# Redesigning a nanobody against a bacterial 4a-hydroxytetrahydrobiopterin dehydratase

The target is 4a-hydroxytetrahydrobiopterin dehydratase from Betaproteobacteria, and the binder is a nanobody.

Target sequence: MAEFSGEWSVQKRPPRLARRYEFASYGATRGFLDDLAALSEQLGCYPDLNFARTHVNVSLGMNGEEPGTMERDFAMAADAIATRHAS

Starting design, the first baseline: QVQLQESGGGLVQAGGSLRLSCAASGRTSFIYAMGWFRQAPGKEREFVATISLRGGTTYYTDSVKGRFTISRDNAKNTVYLQMNSLKPDDTAVYYCAANPIWTDKSRRPSRYDYWGQGTQVTVSS

Here is the predicted structure of the unmutated complex.
């Protein structure tokens, strides 16, 4: 079952779940980052972020070789949020 | 993914009551805001009520305050809208909506990623 986009990468050494998002504008990128901050506070899940004017790289540490419930929930919610800012 | 199913709409006399239900299914553990919007013919979809699924905070549009109550049953992944003292102006298709985050912006349709199909509420004079 595809819980989150295949654009997410499952990395093994070290175990991480990662995705890059691209946006049409600085405003869309900023809006995405603001919503990600709210998501982090509501889930208690705080990714490493690397971003510029029109992209965001999101990286979550995993405790094992597969994403846990928290990582999957974050990824699904982040994908939904990104879709909202895709204009 | 997340699916929303509304029920409880129908025809009711002015002054009457209806209770709408919205059952959420699929992967719902990341959904923190749910709400109700409505759309009358020829008008834009408008905010009715929203509830935070974490803390239970609610917000209502002014025209329904004191008449409508939004509530939740987290065990059933269901949100309700109790509509009392209905007026003909309440006639609309009522939509359930859901979103991963709850903020002060959760009163706008553009902030919701998941939508139900809608249920018709008709209030006759």

Every structure and every binding outcome described here was computed, not measured. Residues are numbered sequentially along each sequence shown.

1. The first design carried two CDR3 mutations, Thr103Trp and Arg111Gln. Benchmarked against the baseline, the double variant was predicted to rank lower for binding, so the starting design remained the baseline. There, Arg111 formed a salt bridge with target Asp35, although it also lay near the like-charged target Arg84, while Thr103 only grazed target Ala38. The variant had no reliable predicted pose. Neutral glutamine cannot form a salt bridge, which may have contributed, but the bulky tryptophan arrived at the same time.

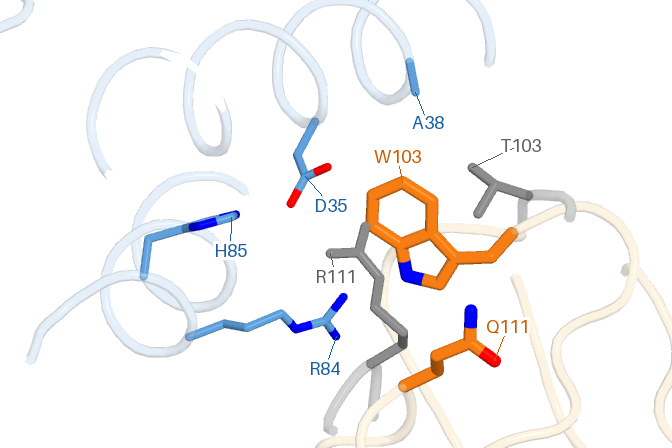
Close-up of Thr103Trp and Arg111Gln, with the old side chains in gray, the new ones in orange and target residues, including Asp35 and Arg84, in blue. Each close-up shows one of several predicted models, with close polar atoms joined by dashes; the description keeps to bonds found in a majority of the models.

2. The next design combined Arg27Lys in CDR1 with Pro100Leu and Ile101Thr in CDR3. Due to these three mutations, the interaction was predicted to be undermined, and the baseline was kept. In it, Arg27 paired with target Asp73 and hydrogen-bonded to the backbone of Thr69, Pro100 lay against Ala77, and Ile101 filled a patch formed by Asp35, Ala38, Leu39 and Gln42. None of these contacts could be traced with confidence in the variant. Threonine is smaller and more polar than isoleucine, so it probably suited that patch less well, though the three effects cannot be separated.

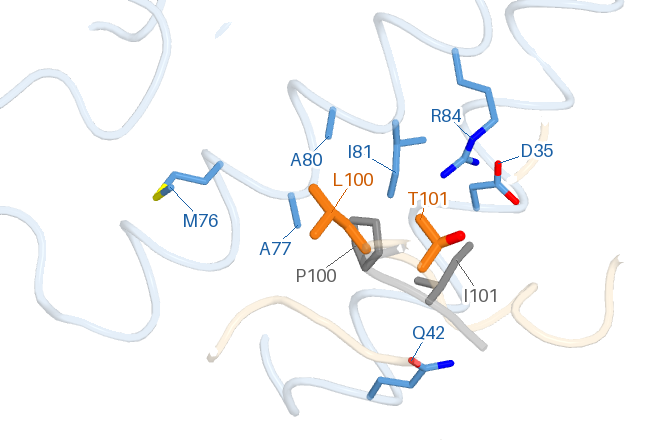
Close-up of Pro100Leu and Ile101Thr, laid onto the earlier design's pose, near target Asp35, Gln42, Ala77 and Ile81.

3. Position 103 was changed again, this time to an aromatic without a polar group: Thr103Phe, joined by Arg111Leu. Seemingly, the variant's predicted affinity for the target, compared with that of the baseline, was lower, and the mutations were not carried forward. As in the first design, the salt bridge from Arg111 to target Asp35 was at stake, and no dependable pose was predicted. Leucine has no charge to offer Asp35, a likely handicap, but the share owed to Phe103 is unknown.

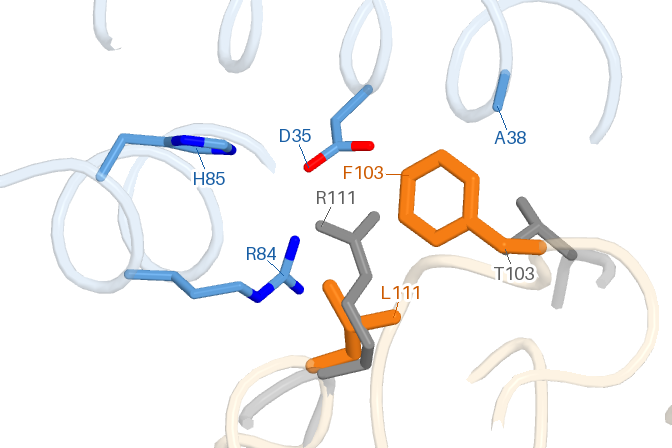
Close-up of Thr103Phe and Arg111Leu, laid onto the earlier design's pose, near target Asp35, Ala38 and Arg84.

4. This design changed Phe30His and Tyr32Glu in CDR1 and Arg54His in CDR2. Benchmarked against the baseline, the triple variant was predicted to rank lower for binding, and the baseline stood. Phe30 had rested on target Asp73, Met76 and Ala77. Tyr32 had covered Gln42 and Leu43 while hydrogen-bonding to the backbone of Gln42, which Arg54 also did. The variant's pose was too uncertain to show what replaced these contacts. A charged glutamate is a poor substitute for an aromatic ring beside Leu43, which may be part of the reason.

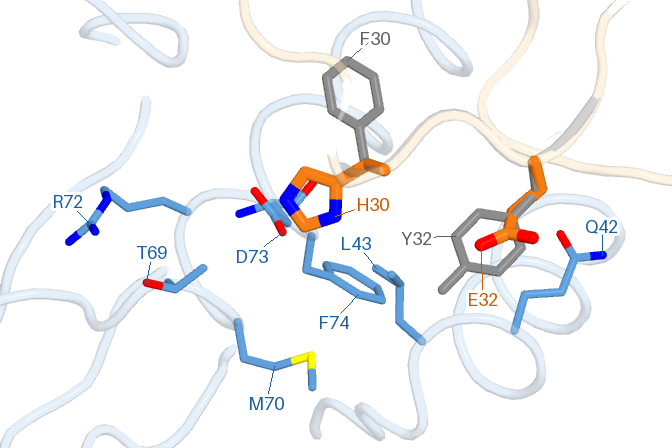
Close-up of Phe30His and Tyr32Glu, laid onto the earlier design's pose, near target Gln42, Leu43 and Asp73.

5. Positions 27, 100 and 101 were revisited together, with Arg27Gln, Pro100Ser and Ile101Met. Due to this set, the interaction was predicted to be undermined, leaving the baseline unchanged. The contacts at risk were the salt bridge from Arg27 to target Asp73, the packing of Pro100 on Ala77, and the apolar contacts of Ile101 around Ala38 and Leu39. The model did not settle on a trustworthy arrangement for the variant. Glutamine lacks the charge needed to pair with Asp73, a plausible cost, but no single mutation can be blamed.

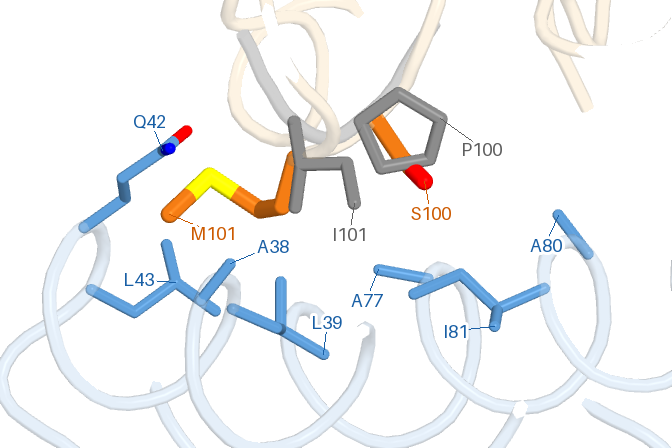
Close-up of Pro100Ser and Ile101Met, laid onto the earlier design's pose, near target Ala38, Leu39, Gln42 and Ala77.

6. Two aromatic residues were exchanged for phenylalanine: Tyr32Phe in CDR1 and Trp102Phe in CDR3. Seemingly, the variant's predicted affinity for the target, compared with that of the baseline, was higher, and it became the new baseline. Phe32 kept the packing on target Gln42 and Leu43 but gave up the tyrosine's hydrogen bond to the Gln42 backbone. At 102, the hydrogen bond to Gln42 survived, as it comes from the binder's own backbone. Elsewhere, Asp113 lost its packing on Ala80. The listed contacts were therefore fewer, and they do not explain the gain.

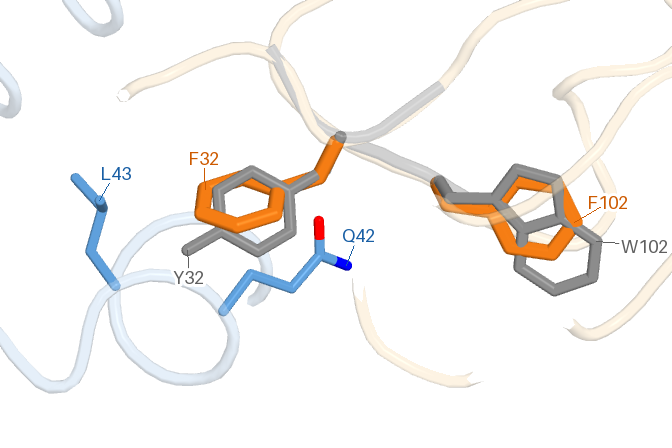
Close-up of Tyr32Phe and Trp102Phe near target Gln42 and Leu43.

7. On this new baseline, the next design introduced Arg27Tyr and Phe30Met in CDR1 and Thr103His in CDR3. Benchmarked against the baseline, the variant was predicted to rank far lower for binding, and it was dropped. Arg27 now formed salt bridges with both Glu3 and Asp73 of the target, besides its hydrogen bond to the Thr69 backbone and its packing on Met76. Phe30 still covered Asp73, Met76 and Ala77. No firm pose emerged for the variant. Tyrosine cannot replace a positive charge between two acidic residues, which probably hurt, though two other mutations were present.

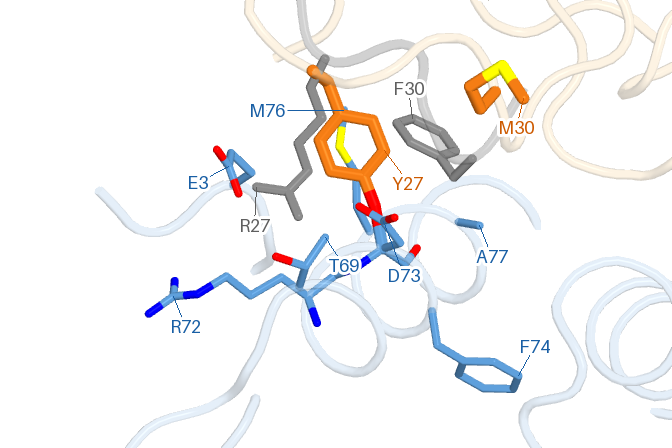
Close-up of Arg27Tyr and Phe30Met near target Glu3, Asp73, Met76 and Ala77.

8. Three polar or charged residues were replaced at once: Ser29Ile in CDR1, Arg54Tyr in CDR2 and Asp113Tyr in CDR3. Due to these mutations, the interaction was predicted to be severely undermined, and the baseline was retained. In the baseline, Ser29 hydrogen-bonded to target Asp73, Arg54 hydrogen-bonded to the backbone of Glu41 and lay on Gln42, and Asp113 formed a salt bridge with Arg84. The variant's contacts could not be assigned reliably. Isoleucine's side chain cannot hydrogen-bond and tyrosine lacks aspartate's negative charge, so lost polar pairing is a reasonable but unisolated explanation.

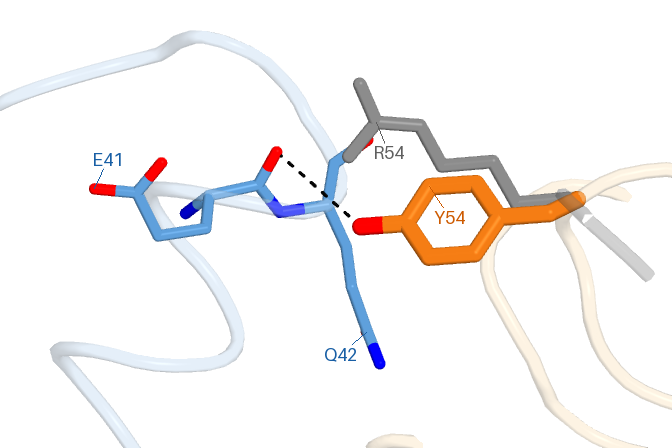
Close-up of Arg54Tyr near target Glu41 and Gln42.

9. A single CDR3 mutation, Pro100Val, came next. Seemingly, the variant's predicted affinity for the target, compared with that of the baseline, was lower, so proline stayed. Pro100 had packed on target Ala77; Val100 kept that contact and added Ile81. More apolar contact would ordinarily be welcome here, so the modelled contacts do not account for the loss.

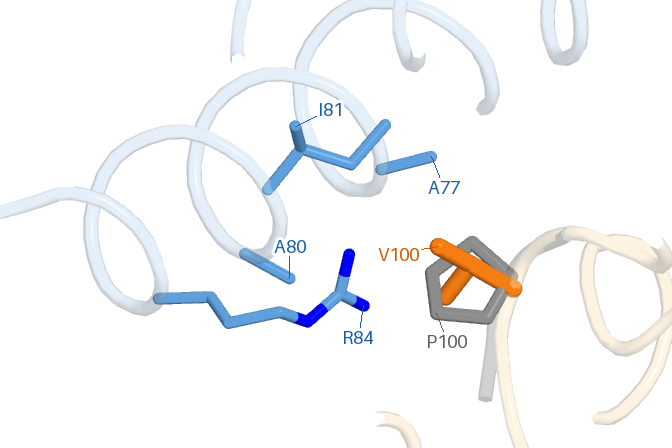
Close-up of Pro100Val near target Ala77, Ala80, Ile81 and Arg84.

10. Another single CDR3 mutation, Arg111Gly, removed a whole side chain. Benchmarked against the baseline, this variant was predicted to rank lower for binding, and Arg111 was kept. In the baseline, its side chain formed a salt bridge with target Asp35 while lying close to the like-charged Arg84. The predicted pose of the variant was not secure. Glycine has no side chain with which to pair with Asp35, and here that loss may have outweighed relief from Arg84.

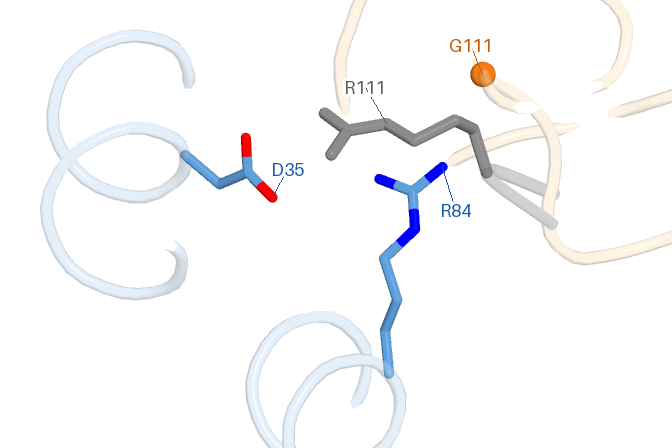
Close-up of Arg111Gly near target Asp35 and Arg84.

11. Ile101Leu, also alone and in CDR3, exchanged one apolar side chain for another of the same size but a different shape. Due to this mutation, the interaction was predicted to be undermined, and isoleucine remained in the baseline. Leu101 retained the packing on target Asp35, Ala38 and Leu39 and added Ile81. Arg27 also gained packing on Glu3, and the backbone of Pro100 gained a hydrogen bond to Gln42. With contacts kept or added throughout, the model offers no clear reason for the decline.

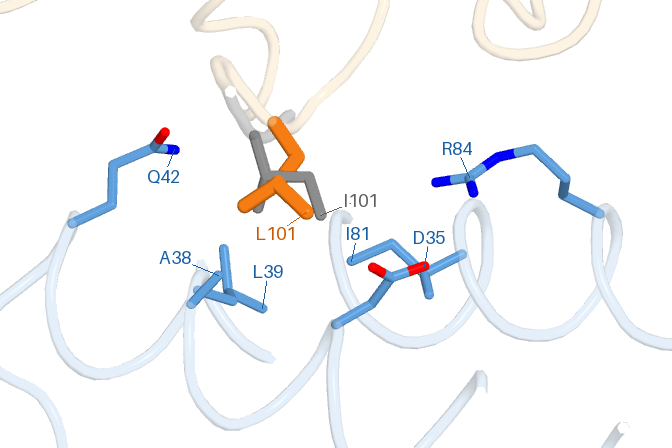
Close-up of Ile101Leu near target Asp35, Ala38, Leu39 and Ile81.

12. The neighbouring CDR3 pair was then changed through Ile101Tyr and Phe102Gln. Seemingly, the variant's predicted affinity for the target, compared with that of the baseline, was far lower, and neither mutation was carried forward. Ile101 had packed on target Asp35, Ala38 and Leu39, while the backbone of Phe102 had hydrogen-bonded to Gln42. Neither interaction could be confirmed in the variant, which lacked a convincing pose. Tyrosine is much larger than isoleucine and may not have fitted the same patch, but the contribution of Gln102 is unresolved.

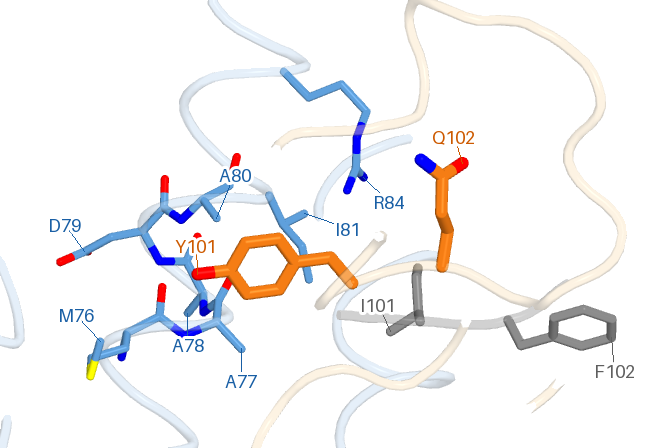
Close-up of Ile101Tyr and Phe102Gln, laid onto the earlier design's pose, near target Met76, Ala77, Ile81 and Arg84.

13. Pro100Val returned in company, with Ser52Asn in CDR2 and Asn99Ala in CDR3. Benchmarked against the baseline, the triple variant was predicted to rank higher for binding, and it became the new baseline. Residue 52 had no lasting contact with the target before or after. Ala99 gave up the asparagine's hydrogen bond to target Arg84, keeping only a marginal touch, while Val100 packed on Ala77 and Ile81. The backbone of Arg111 gained a hydrogen bond to Arg84, and Asp113 packed on Ala80. These gains may have compensated for the lost one. Valine alone had ranked lower, so the benefit belongs to the combination.

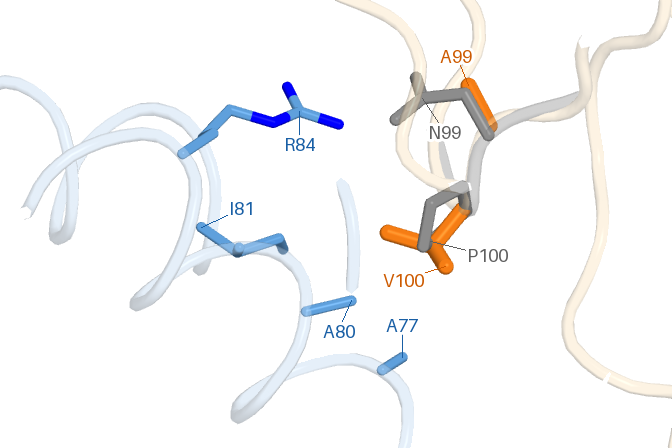
Close-up of Asn99Ala and Pro100Val near target Ala77, Ala80, Ile81 and Arg84.

14. The next design paired Phe30Thr in CDR1 with Ser110Lys in CDR3. Due to these mutations, the interaction was predicted to be severely undermined, and the baseline was kept. Phe30 had packed on target Asp73, Met76 and Ala77, whereas Ser110 had made no lasting contact. The variant's binding arrangement remained unclear. Threonine is small and not aromatic, so it probably could not cover the same surface, although an effect of Lys110 cannot be excluded.

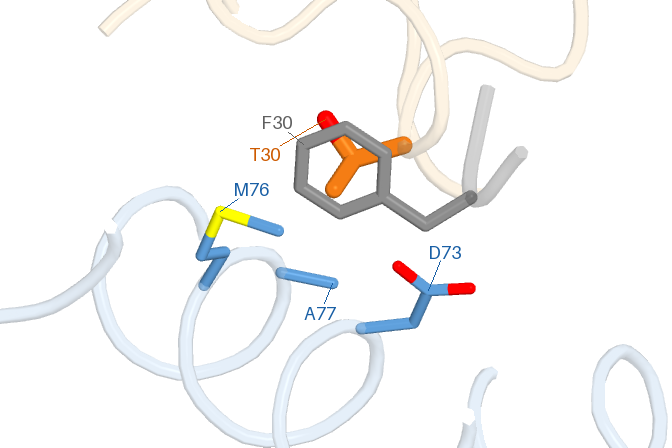
Close-up of Phe30Thr near target Asp73, Met76 and Ala77.

15. Two CDR1 residues were changed in Arg27Leu and Phe30His. Seemingly, the variant's predicted affinity for the target, compared with that of the baseline, was about the same, and the baseline was not replaced. Leu27 lost the salt bridges to target Glu3 and Asp73 and the hydrogen bond to the Thr69 backbone, but packed on Met1, Glu3 and Met76. His30, also aromatic, kept all of the phenylalanine's packing partners. Ile101 lost contact with Leu39 and Gln42, and Arg111 lost its backbone hydrogen bond. New apolar contact at 27 may have offset some of these losses, but the balance is not obvious.

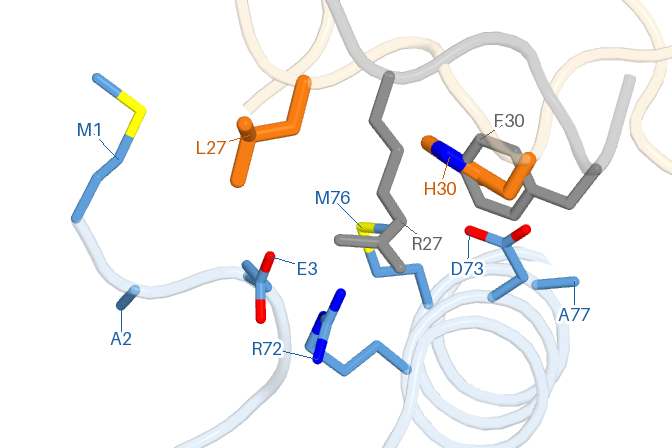
Close-up of Arg27Leu and Phe30His near target Met1, Glu3, Asp73, Met76 and Ala77.

16. Two CDR3 mutations followed, Val100Arg and Arg111His. Benchmarked against the baseline, the variant was predicted to rank far lower for binding, and it was set aside. Val100 had packed on target Ala77 and Ile81. Arg111 had hydrogen-bonded through its backbone to Arg84, with its like-charged side chain nearby; in this baseline it no longer paired with Asp35. The variant gave no pose worth interpreting. A large charged arginine is poorly matched to the apolar Ala77 and Ile81, a likely problem, though His111 may also have contributed.

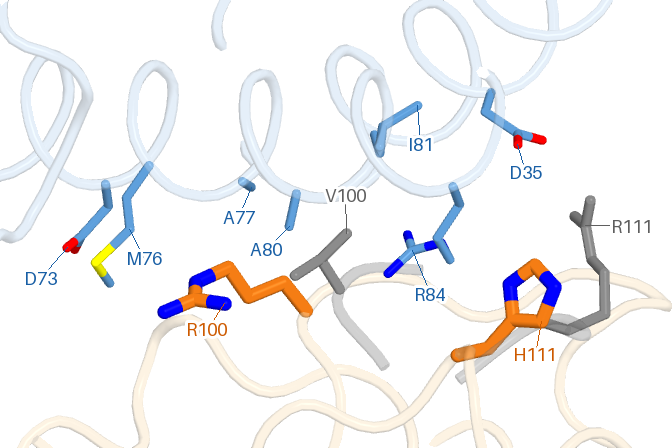
Close-up of Val100Arg and Arg111His near target Asp35, Ala77, Ile81 and Arg84.

17. Phe32Leu in CDR1 was joined by a second appearance of Ser110Lys in CDR3. Due to these mutations, the interaction was predicted to be undermined, and Phe32 and Ser110 were retained. Leu32 still packed on target Gln42 but lost Leu43, while residue 110 had no lasting contact in either design. Leucine lacks the broad aromatic ring of phenylalanine, which could explain the reduced coverage, but the lysine leaves some doubt about the ranking.

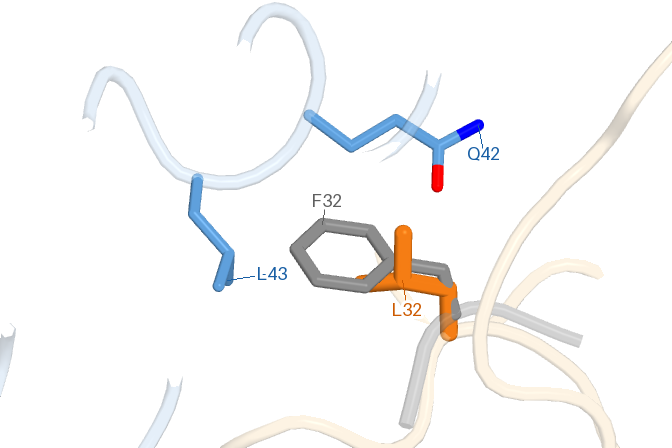
Close-up of Phe32Leu near target Gln42 and Leu43.

18. This design combined Phe30Asn in CDR1 with Arg111Gln in CDR3. Seemingly, the variant's predicted affinity for the target, compared with that of the baseline, was lower, and the baseline held. Asn30 exchanged the packing on target Asp73, Met76 and Ala77 for a hydrogen bond to the Asp73 backbone. Gln111 kept the backbone hydrogen bond to Arg84 and added one from its side chain. The small polar asparagine probably could not make up for the lost apolar contact, although the two mutations were not tested separately here.

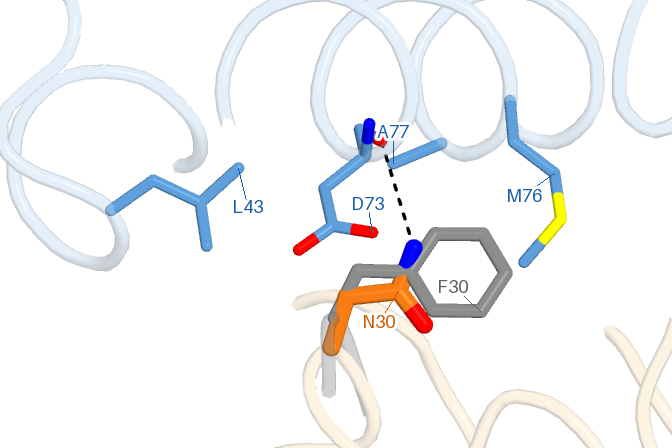
Close-up of Phe30Asn near target Asp73, Met76 and Ala77.

19. Arg111Gly was tried once more, alone, on the current baseline. Benchmarked against that baseline, the variant was predicted to rank far higher for binding, and it was carried forward. Gly111 kept the backbone hydrogen bond to target Arg84, while the like-charged side chain beside Arg84 was gone. Binder Lys105 gained a salt bridge with Asp35. Relief of charge repulsion, together with this new pairing, is a likely reason. When the same mutation ranked lower earlier, Arg111 itself had been paired with Asp35; by now there was no such salt bridge to lose.

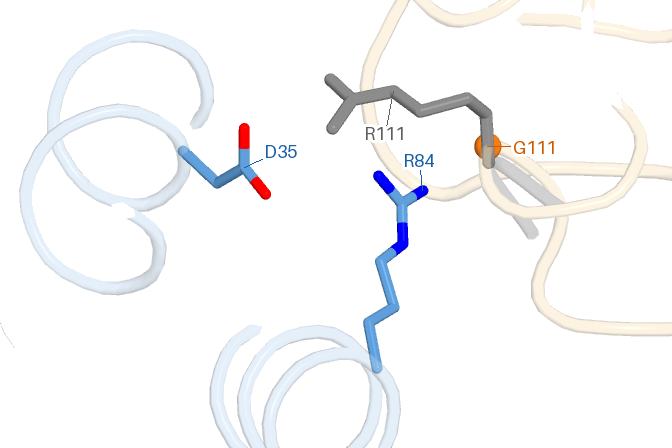
Close-up of Arg111Gly near target Asp35 and Arg84.

This last variant was the best design overall, predicted to rank far higher than the starting design. It differs from it by Tyr32Phe, Ser52Asn, Asn99Ala, Pro100Val, Trp102Phe and Arg111Gly.

Final design: QVQLQESGGGLVQAGGSLRLSCAASGRTSFIFAMGWFRQAPGKEREFVATINLRGGTTYYTDSVKGRFTISRDNAKNTVYLQMNSLKPDDTAVYYCAAAVIFTDKSRRPSGYDYWGQGTQVTVSS

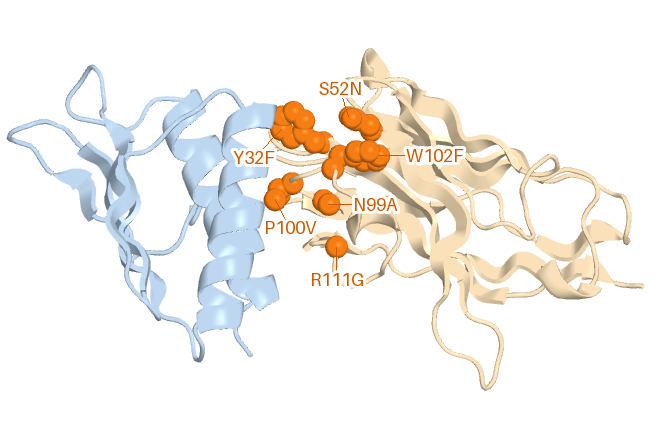
The whole final complex, with the target in pale blue, the binder in pale orange and the side chains that differ from the start as orange spheres.

What the predictions favor is a largely apolar contact surface framed by well-placed charges. In CDR1, position 30 calls for an aromatic side chain over target Asp73, Met76 and Ala77: phenylalanine served throughout, histidine matched it only alongside Leu27, and variants with methionine, threonine or asparagine all ranked lower, though always with other mutations. Phenylalanine also suits position 32, against Gln42 and Leu43; glutamate and leucine appeared only in lower-ranked combinations. Arginine at 27 can pair with Glu3 and Asp73, yet the Leu27 and His30 pair ranked evenly, so that charge is helpful rather than proven essential.

In CDR3, isoleucine is the safest choice at 101, since even leucine alone ranked lower. Position 100 favors a modest apolar residue near Ala77 and Ile81, but valine paid off only together with Asn52 and Ala99. Position 102 contributes a backbone hydrogen bond to Gln42, and phenylalanine is the best-supported side chain there. Asp113 is worth keeping for its salt bridge with Arg84, as is Lys105 for Asp35, although Lys105 was never varied.

The predictions advise against placing positive charge near Arg84 unless it earns a partner, as Arg111 once did with Asp35. They also give no support to bulky aromatics at 103 or lysine at 110, though neither was tested alone. The broadest lesson is that context matters: Pro100Val and Arg111Gly each ranked lower at first, then featured in higher-ranked designs once the surrounding residues had changed.